Researcher: The target is a Clostridium sulfurtransferase of the TusA family: MSYYKMNIIGRINLSDYSNIHDYMEIIGPEDEFTVMMENSNEEDIQVLCNMLQTEKFNILEKGGSENGWLFIRANKKK

The starting nanobody is: QVQLQESGGGLVQPGGSLRLSCAASGFTFDTFLESWVRQAPGEGREWVSDINTDGSETYYADSVKGRFTIARDNVKNTLYLLMDSLKSDDTAVYYCARLDIDPGLLPYKFYWGQGTQVTVSS

Modelled complex:
């Protein structure tokens, strides 16, 4: 079991989405993936959720923090 | 399947200008983002600029702000990068890229062009 974490500051650009995709390809069953985002908008969150679902990830948790960070935590399980 | 082909690269002197084009053909999903990305010799890929679907929002890397302009022509299905005040650090292969998304069907897809060389030298 490994924990993968990615931090994105500001708007999620195309290279960020490409990097997220690359992480999803190396993540195995029982691994966890967390994307931390600062100043992201709802549309970016929705696109990221679409990508996770397309790649058969389970979204475990979505949340925010007091300091303006948002996160999505997911695993690759059936 | 979308095919992307860049053109307009070449050799220019510092301070010069170029316009890159990226023609898109083939079947598409709904485009979410269109982008320019560059890769200098021996370096990783560097994001340059994004434009959203209707062209209302444009975004630039700090290294190119004020010098580069991204634009699109929806009738010709063509993406542009207008480059002014070129510097030697801008020497790279420039790729156009797209992220297409169909939220109703869940698939998303990245498309990358073949690249066009831009060389800035005195």
């Amino acid at each position: 079991m490994s924990y993968y974490k990615m931090n994105i500051i500001g708007r999620i650009n195309l290279s960020d989405y490409s990097n997220i995709h690359d992480y999803m390809e190396i993540i195995g069953p029982e691994d966890e993936f967390t994307v931390m985002m600062e100043n992201s908008n709802e549309e970016d969150i929705q696109v990221l959720c679409n990508m996770l679902q397309t790649e058969k990830f389970n979204i475990l948790e979505k949340g925010g923090s007091e300091n303006g960070w948002l996160f999505i935590r997911a695993n690759k399980k059936k | 399947q979308v095919q992307l082909q860049e053109s307009g690269g070449g050799l220019v002197q510092p301070g010069g200008s170029l316009r890159l084009s990226c023609a898109a053909s083939g079947f598409t999903f709904d485009t979410f983002l269109e982008s320019w990305v560059r890769q200098a010799p021996g370096e990783g890929r560097e994001w340059v600029s994004d434009i959203n679907t209707d062209g209302s929002e444009t975004y630039y890397a700090d290294s190119v702000k004020g010098r580069f302009t991204i634009a699109r022509d929806n009738v010709k299905n063509t993406l542009y990068l207008l480059m002014d005040s070129l510097k030697s650090d801008d020497t790279a292969v420039y790729y156009c890229a797209r992220l297409d998304i169909d939220p109703g069907l869940l698939p998303y897809k990245f498309y990358w062009g073949q690249g066009t060389q831009v060389t800035v030298s005195s």

How does it sit?

Modeller: All structures and binding effects here are computed, not measured, and numbering is sequential along each chain. The nanobody covers a mostly helical surface. Its Leu33, Ser35, Ala97 and Trp112 surround target Leu14, CDR2 meets target Arg11, and CDR3 stretches from target Tyr17 and His21 across to Val47 and Glu55.

Researcher: Binder Tyr108, in CDR3, hydrogen-bonds to target His21 and Glu55 and also lies against Met51 and Thr54. If Y108R were made, would binding suffer?

Modeller: Yes, predicted binding would suffer badly. No reliable pose emerges, probably because a flexible, charged arginine cannot replace the ring's packing.

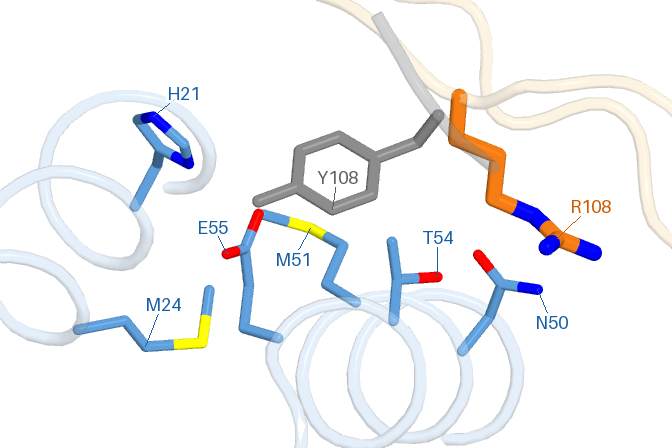
Y108R overlaid on the starting pose near target His21 and Glu55, with the old side chain gray, the new orange and target residues blue. Only one of the repeated predictions is pictured each time, with dashes for its possible hydrogen bonds; the discussion ignores those that don't recur across predictions.

Researcher: Binder Ser35, in CDR1, touches target Leu14. Is S35R a gain-of-affinity mutation?

Modeller: No, it sharply reduces predicted affinity, and the placement becomes uncertain. Arginine is probably too large and polar for the space around that leucine.

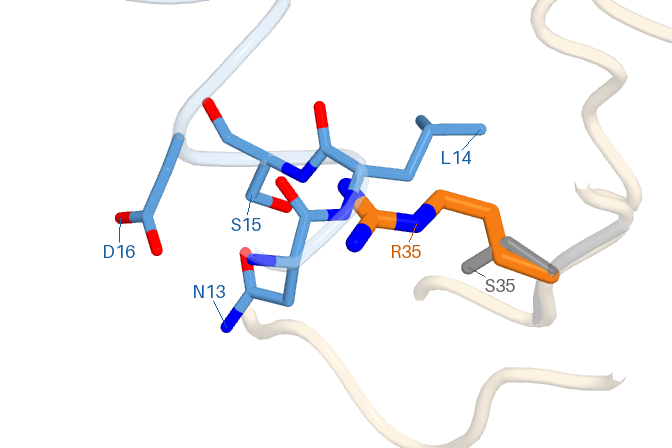
S35R overlaid on the starting pose near target Asn13 and Leu14.

Researcher: Binder Arg98, in CDR3, only grazes target Leu14. Is binding preserved, improved or reduced following R98V?

Modeller: Greatly reduced in the prediction, with no dependable pose. So slight a contact doesn't explain this; the arginine may support the loop's shape.

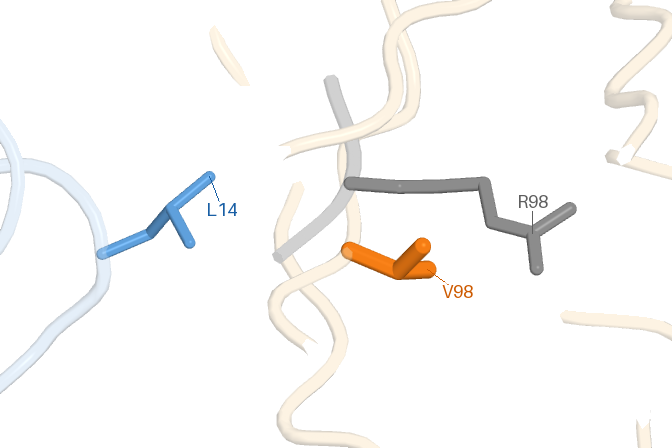
R98V beside target Leu14.

Researcher: Binder Phe110, in CDR3, nestles among target Tyr17, Ser18, His21 and Met51. Does the F110W variant lose affinity?

Modeller: Yes, much of the predicted affinity is lost, along with a clear binding mode. The larger indole may not fit this space.

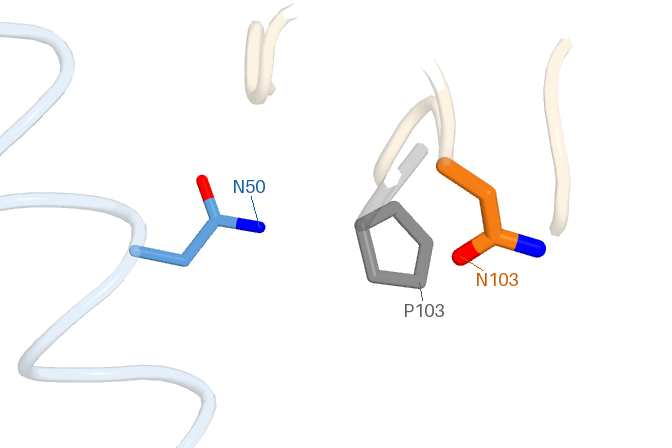
P103N beside target Asn50.

Researcher: Taking those positions in order, P103N comes before F110W. Binder Pro103, in CDR3, just brushes target Asn50. Would binding suffer with asparagine there?

Modeller: No, it is predicted to hold roughly steady. Asn103 makes no lasting contact, so little seems lost or gained. Neither P103N nor the F110W step that follows it is kept.

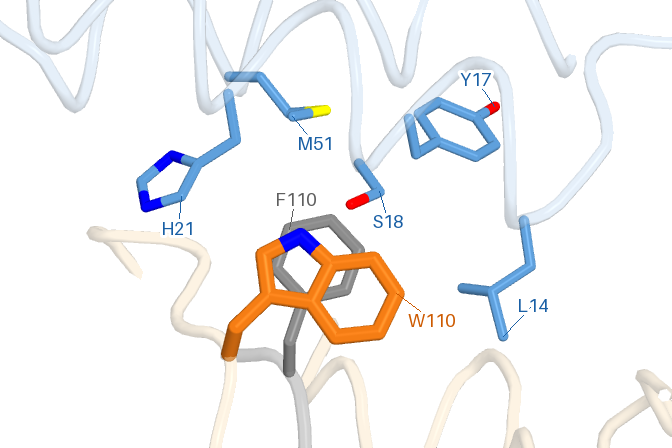
F110W among target Tyr17, Ser18, His21 and Met51.

Researcher: Binder Leu99, in CDR3, rests against target Tyr17. Does L99R gain affinity?

Modeller: No, computed affinity falls steeply, and no convincing complex forms. The likely cost is putting a charge into a hydrophobic contact.

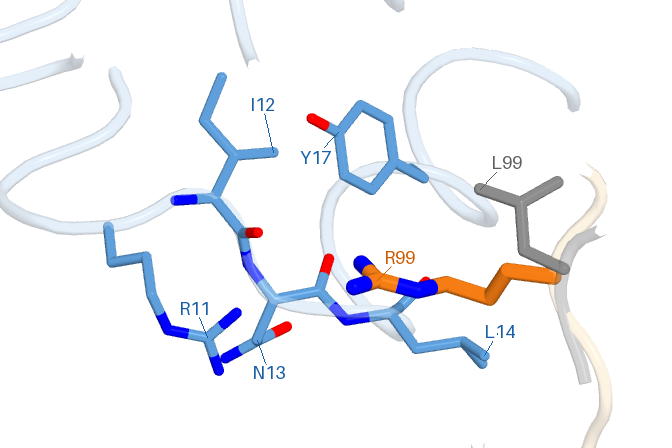
L99R overlaid on the starting pose near target Leu14 and Tyr17.

Researcher: Binder Tyr108 and Phe110 both contact target His21 and Met51. Is binding preserved, improved or reduced following Y108R/F110Y?

Modeller: Predicted binding is heavily reduced, with the pose unresolved. Y108R does that alone, so this step says little about F110Y.

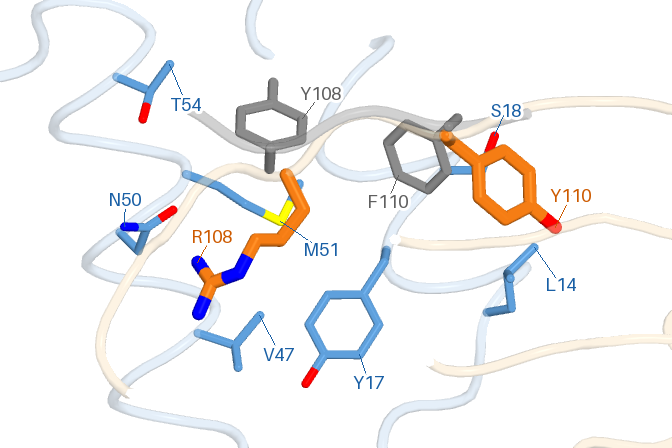
Y108R/F110Y overlaid on the starting pose near target Tyr17, Met51 and Thr54.

Researcher: S35A/F110Y changes the binder serine beside target Leu14 and the ring beside target Tyr17 and Ser18. Does this variant lose affinity?

Modeller: Yes, a large loss is predicted, with no trustworthy placement. Burying a new hydroxyl at binder position 110 could be costly, as could removing one at 35, but neither mutation is isolated.

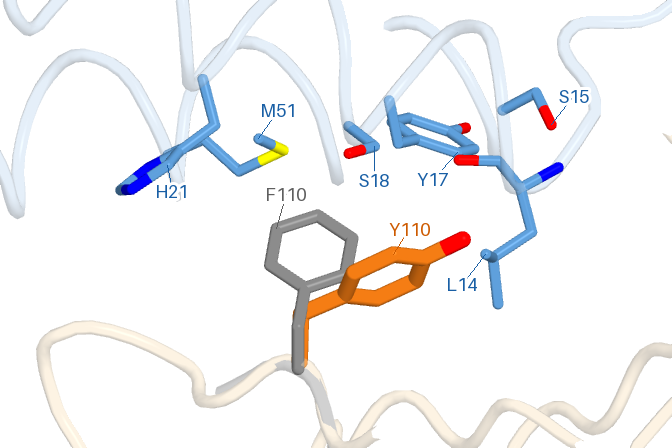
F110Y from this pair, overlaid on the starting pose near target Tyr17, Ser18 and His21.

Researcher: Binder Asp50, in CDR2, forms a salt bridge with target Arg11 and a hydrogen bond to the target's Leu14 backbone, while binder Leu99 meets target Tyr17. If D50W/L99S were made, would binding suffer?

Modeller: Yes, modelled binding would suffer severely, leaving no settled pose. Losing either the polar anchor or the leucine's packing could be responsible.

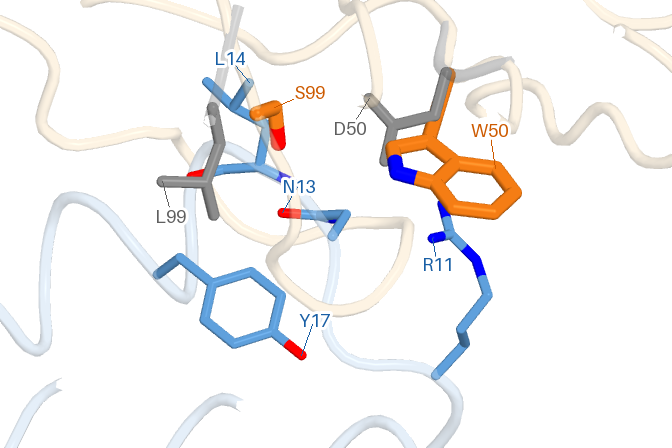
D50W/L99S overlaid on the starting pose near target Arg11, Leu14 and Tyr17.

Researcher: Is D50F, replacing only that partner of target Arg11, a gain-of-affinity mutation?

Modeller: No, it greatly reduces predicted affinity, and the pose is uncertain. A phenyl ring can supply neither the salt bridge nor the hydrogen bond, which probably explains it.

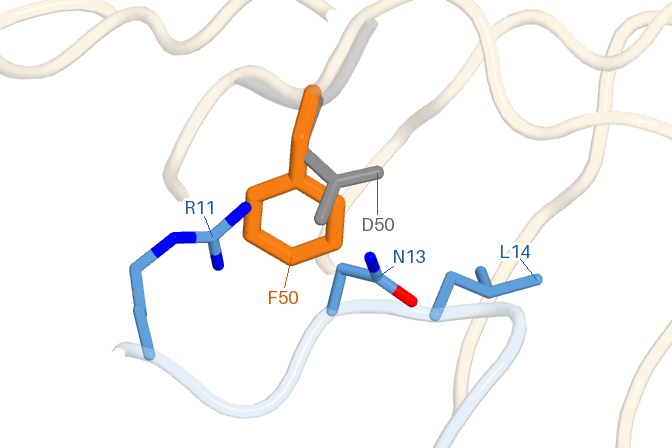
D50F overlaid on the starting pose near target Arg11, Asn13 and Leu14.

Researcher: And following D50W alone, at the same aspartate, is binding preserved, improved or reduced?

Modeller: Strongly reduced in the prediction, again without a defined pose, even with binder Leu99 intact. Aromatic bulk seems no substitute for the carboxylate.

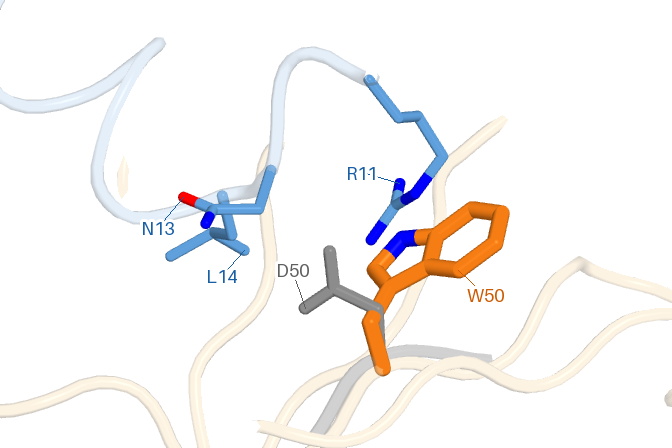
D50W overlaid on the starting pose near target Arg11, Asn13 and Leu14.

Researcher: Binder Phe32, in CDR1, lies against target Tyr17, Glu43 and Val47. Does the F32M variant lose affinity?

Modeller: Yes, the computed loss is large, and its placement is unreliable. Methionine is hydrophobic too, so the ring's flat, rigid shape probably matters.

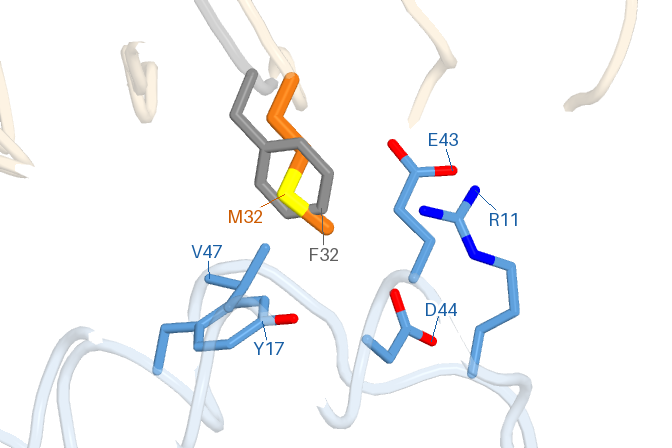
F32M near target Tyr17, Glu43 and Val47.

Researcher: Back at binder Tyr108, with its hydrogen bonds to target His21 and Glu55, would binding suffer with Y108V?

Modeller: Yes, it is expected to suffer greatly, and no clear pose appears. Valine is presumably too short to span this site. The starting design remains the current lead.

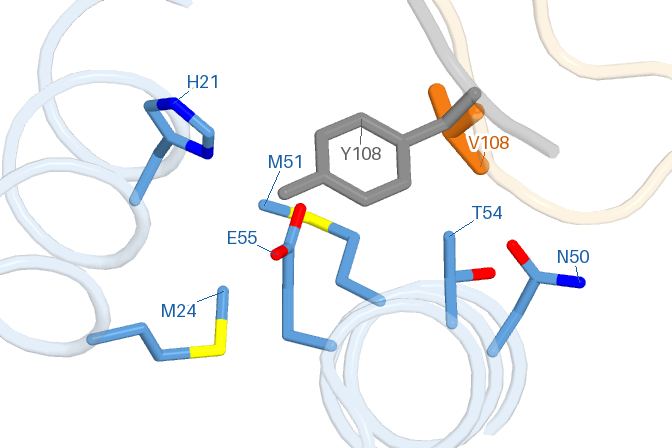
Y108V overlaid on the starting pose near target His21, Met51 and Glu55.

Researcher: In CDR3, the backbone of binder Leu106 hydrogen-bonds to target Asn50 and Thr54, which binder Pro107 only skims. Is L106P/P107S a gain-of-affinity pair?

Modeller: Yes, predicted affinity improves, and this becomes the current lead. Pro106 rests against target Gln53, and both new residues hydrogen-bond to target Thr54 through their backbones. Moving the proline may fit the loop better to the helix, though neither mutation can take sole credit.

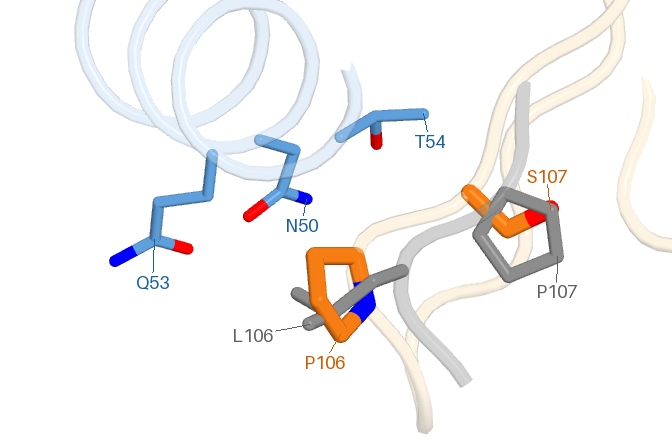
L106P/P107S beside target Asn50, Gln53 and Thr54.

Researcher: In this lead, binder Pro103 has no persistent target contact. Is binding preserved, improved or reduced following P103L?

Modeller: Improved, as modelled, so P103L joins the current lead. Leu103 lies against target Asn50. Its longer, nonpolar side chain may offer packing that proline and asparagine lack, although asparagine was placed in the earlier loop.

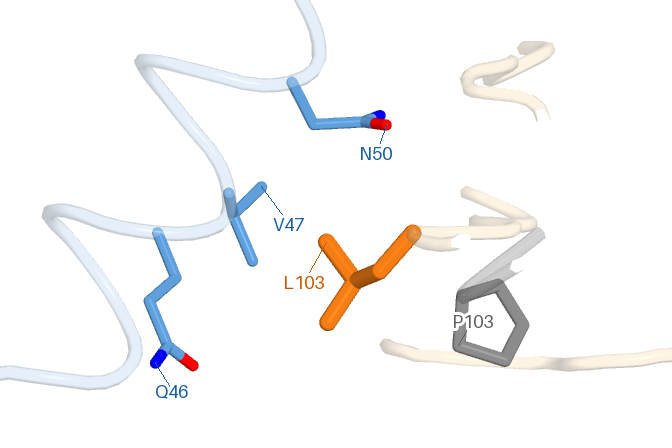
P103L near target Gln46, Val47 and Asn50.

Researcher: Binder Tyr108 still hydrogen-bonds to target His21 and Glu55. Does the Y108F variant lose affinity?

Modeller: Yes, predicted affinity drops, so tyrosine stays. Phe108 keeps the packing with target His21, Met51, Thr54 and Glu55 but loses the hydrogen bonds. The setback is milder than with arginine or valine, suggesting that ring and hydroxyl both contribute.

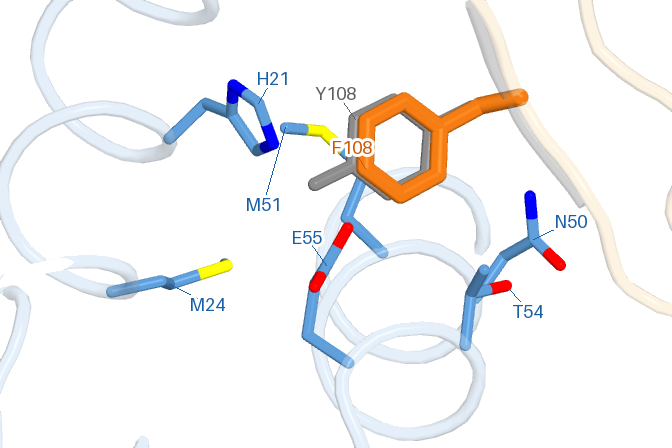
Y108F among target His21, Met51, Thr54 and Glu55.

Researcher: Binder Leu103 contacts target Asn50, and in the current lead the backbone of binder Ser107 hydrogen-bonds to that same asparagine. If L103I/S107I were made, would binding suffer?

Modeller: Yes, predicted binding would suffer badly, and the lead is unchanged. Ile103 has no consistent contact, while Ile107 loses the hydrogen bond and only grazes target Asn50 and Thr54. Branching close to the backbone may distort the loop, but the two effects can't be separated.

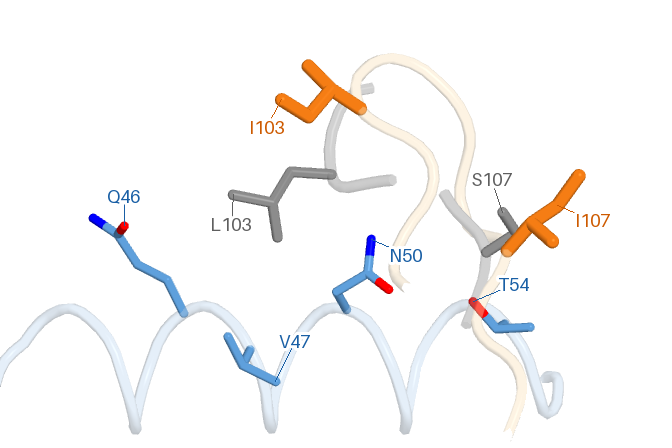
L103I/S107I near target Asn50 and Thr54.

Researcher: Binder Ile101, in CDR3, touches target Val47. Is I101V a gain-of-affinity mutation?

Modeller: Yes, computed affinity improves, and the mutation is kept. Val101 still touches target Val47, so the contacts don't explain the gain; the smaller side chain may simply fit more easily.

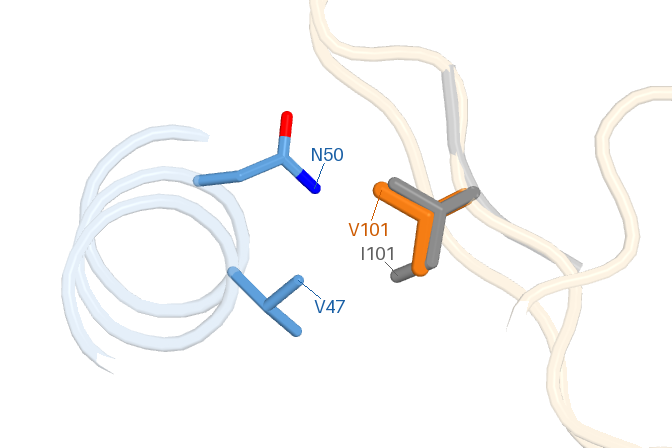
I101V near target Val47 and Asn50.

Researcher: Which design ranks highest overall?

Modeller: The one carrying I101V/P103L/L106P/P107S, predicted to bind far better than the start: QVQLQESGGGLVQPGGSLRLSCAASGFTFDTFLESWVRQAPGEGREWVSDINTDGSETYYADSVKGRFTIARDNVKNTLYLLMDSLKSDDTAVYYCARLDVDLGLPSYKFYWGQGTQVTVSS

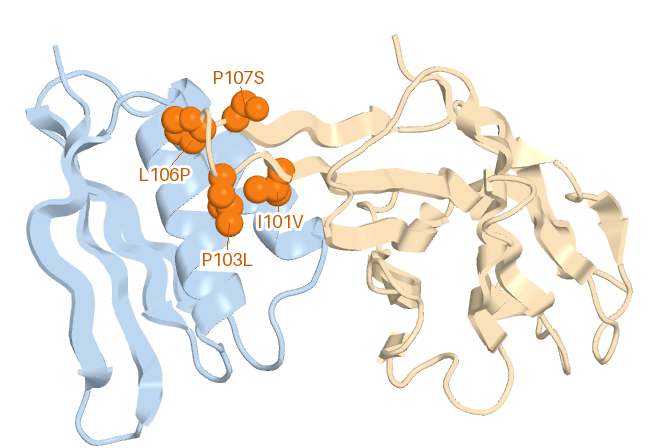
The final complex, with the target pale blue, the binder pale orange and side chains that differ from the start as orange spheres.

Researcher: What does this target want from a binder?

Modeller: The predictions favor aromatic rings of particular sizes: binder Phe32 and Phe110 around target Tyr17, and binder Tyr108 with its hydroxyl reaching target His21 and Glu55. They also favor binder Asp50 opposite target Arg11, a small residue at binder position 35 among the hydrophobic side chains surrounding target Leu14, and binder Leu99 against target Tyr17. Along the target helix from Val47 to Thr54, they prefer binder Val101 and Leu103 for packing, with Pro106 and Ser107 together presenting the backbone for hydrogen bonding.

In the binder, they disfavor arginine at 35, 99 or 108, aromatics at 50, methionine at 32, tryptophan at 110 and paired isoleucines at 103 and 107. They also favor keeping Arg98 over valine, even though it hardly meets the target.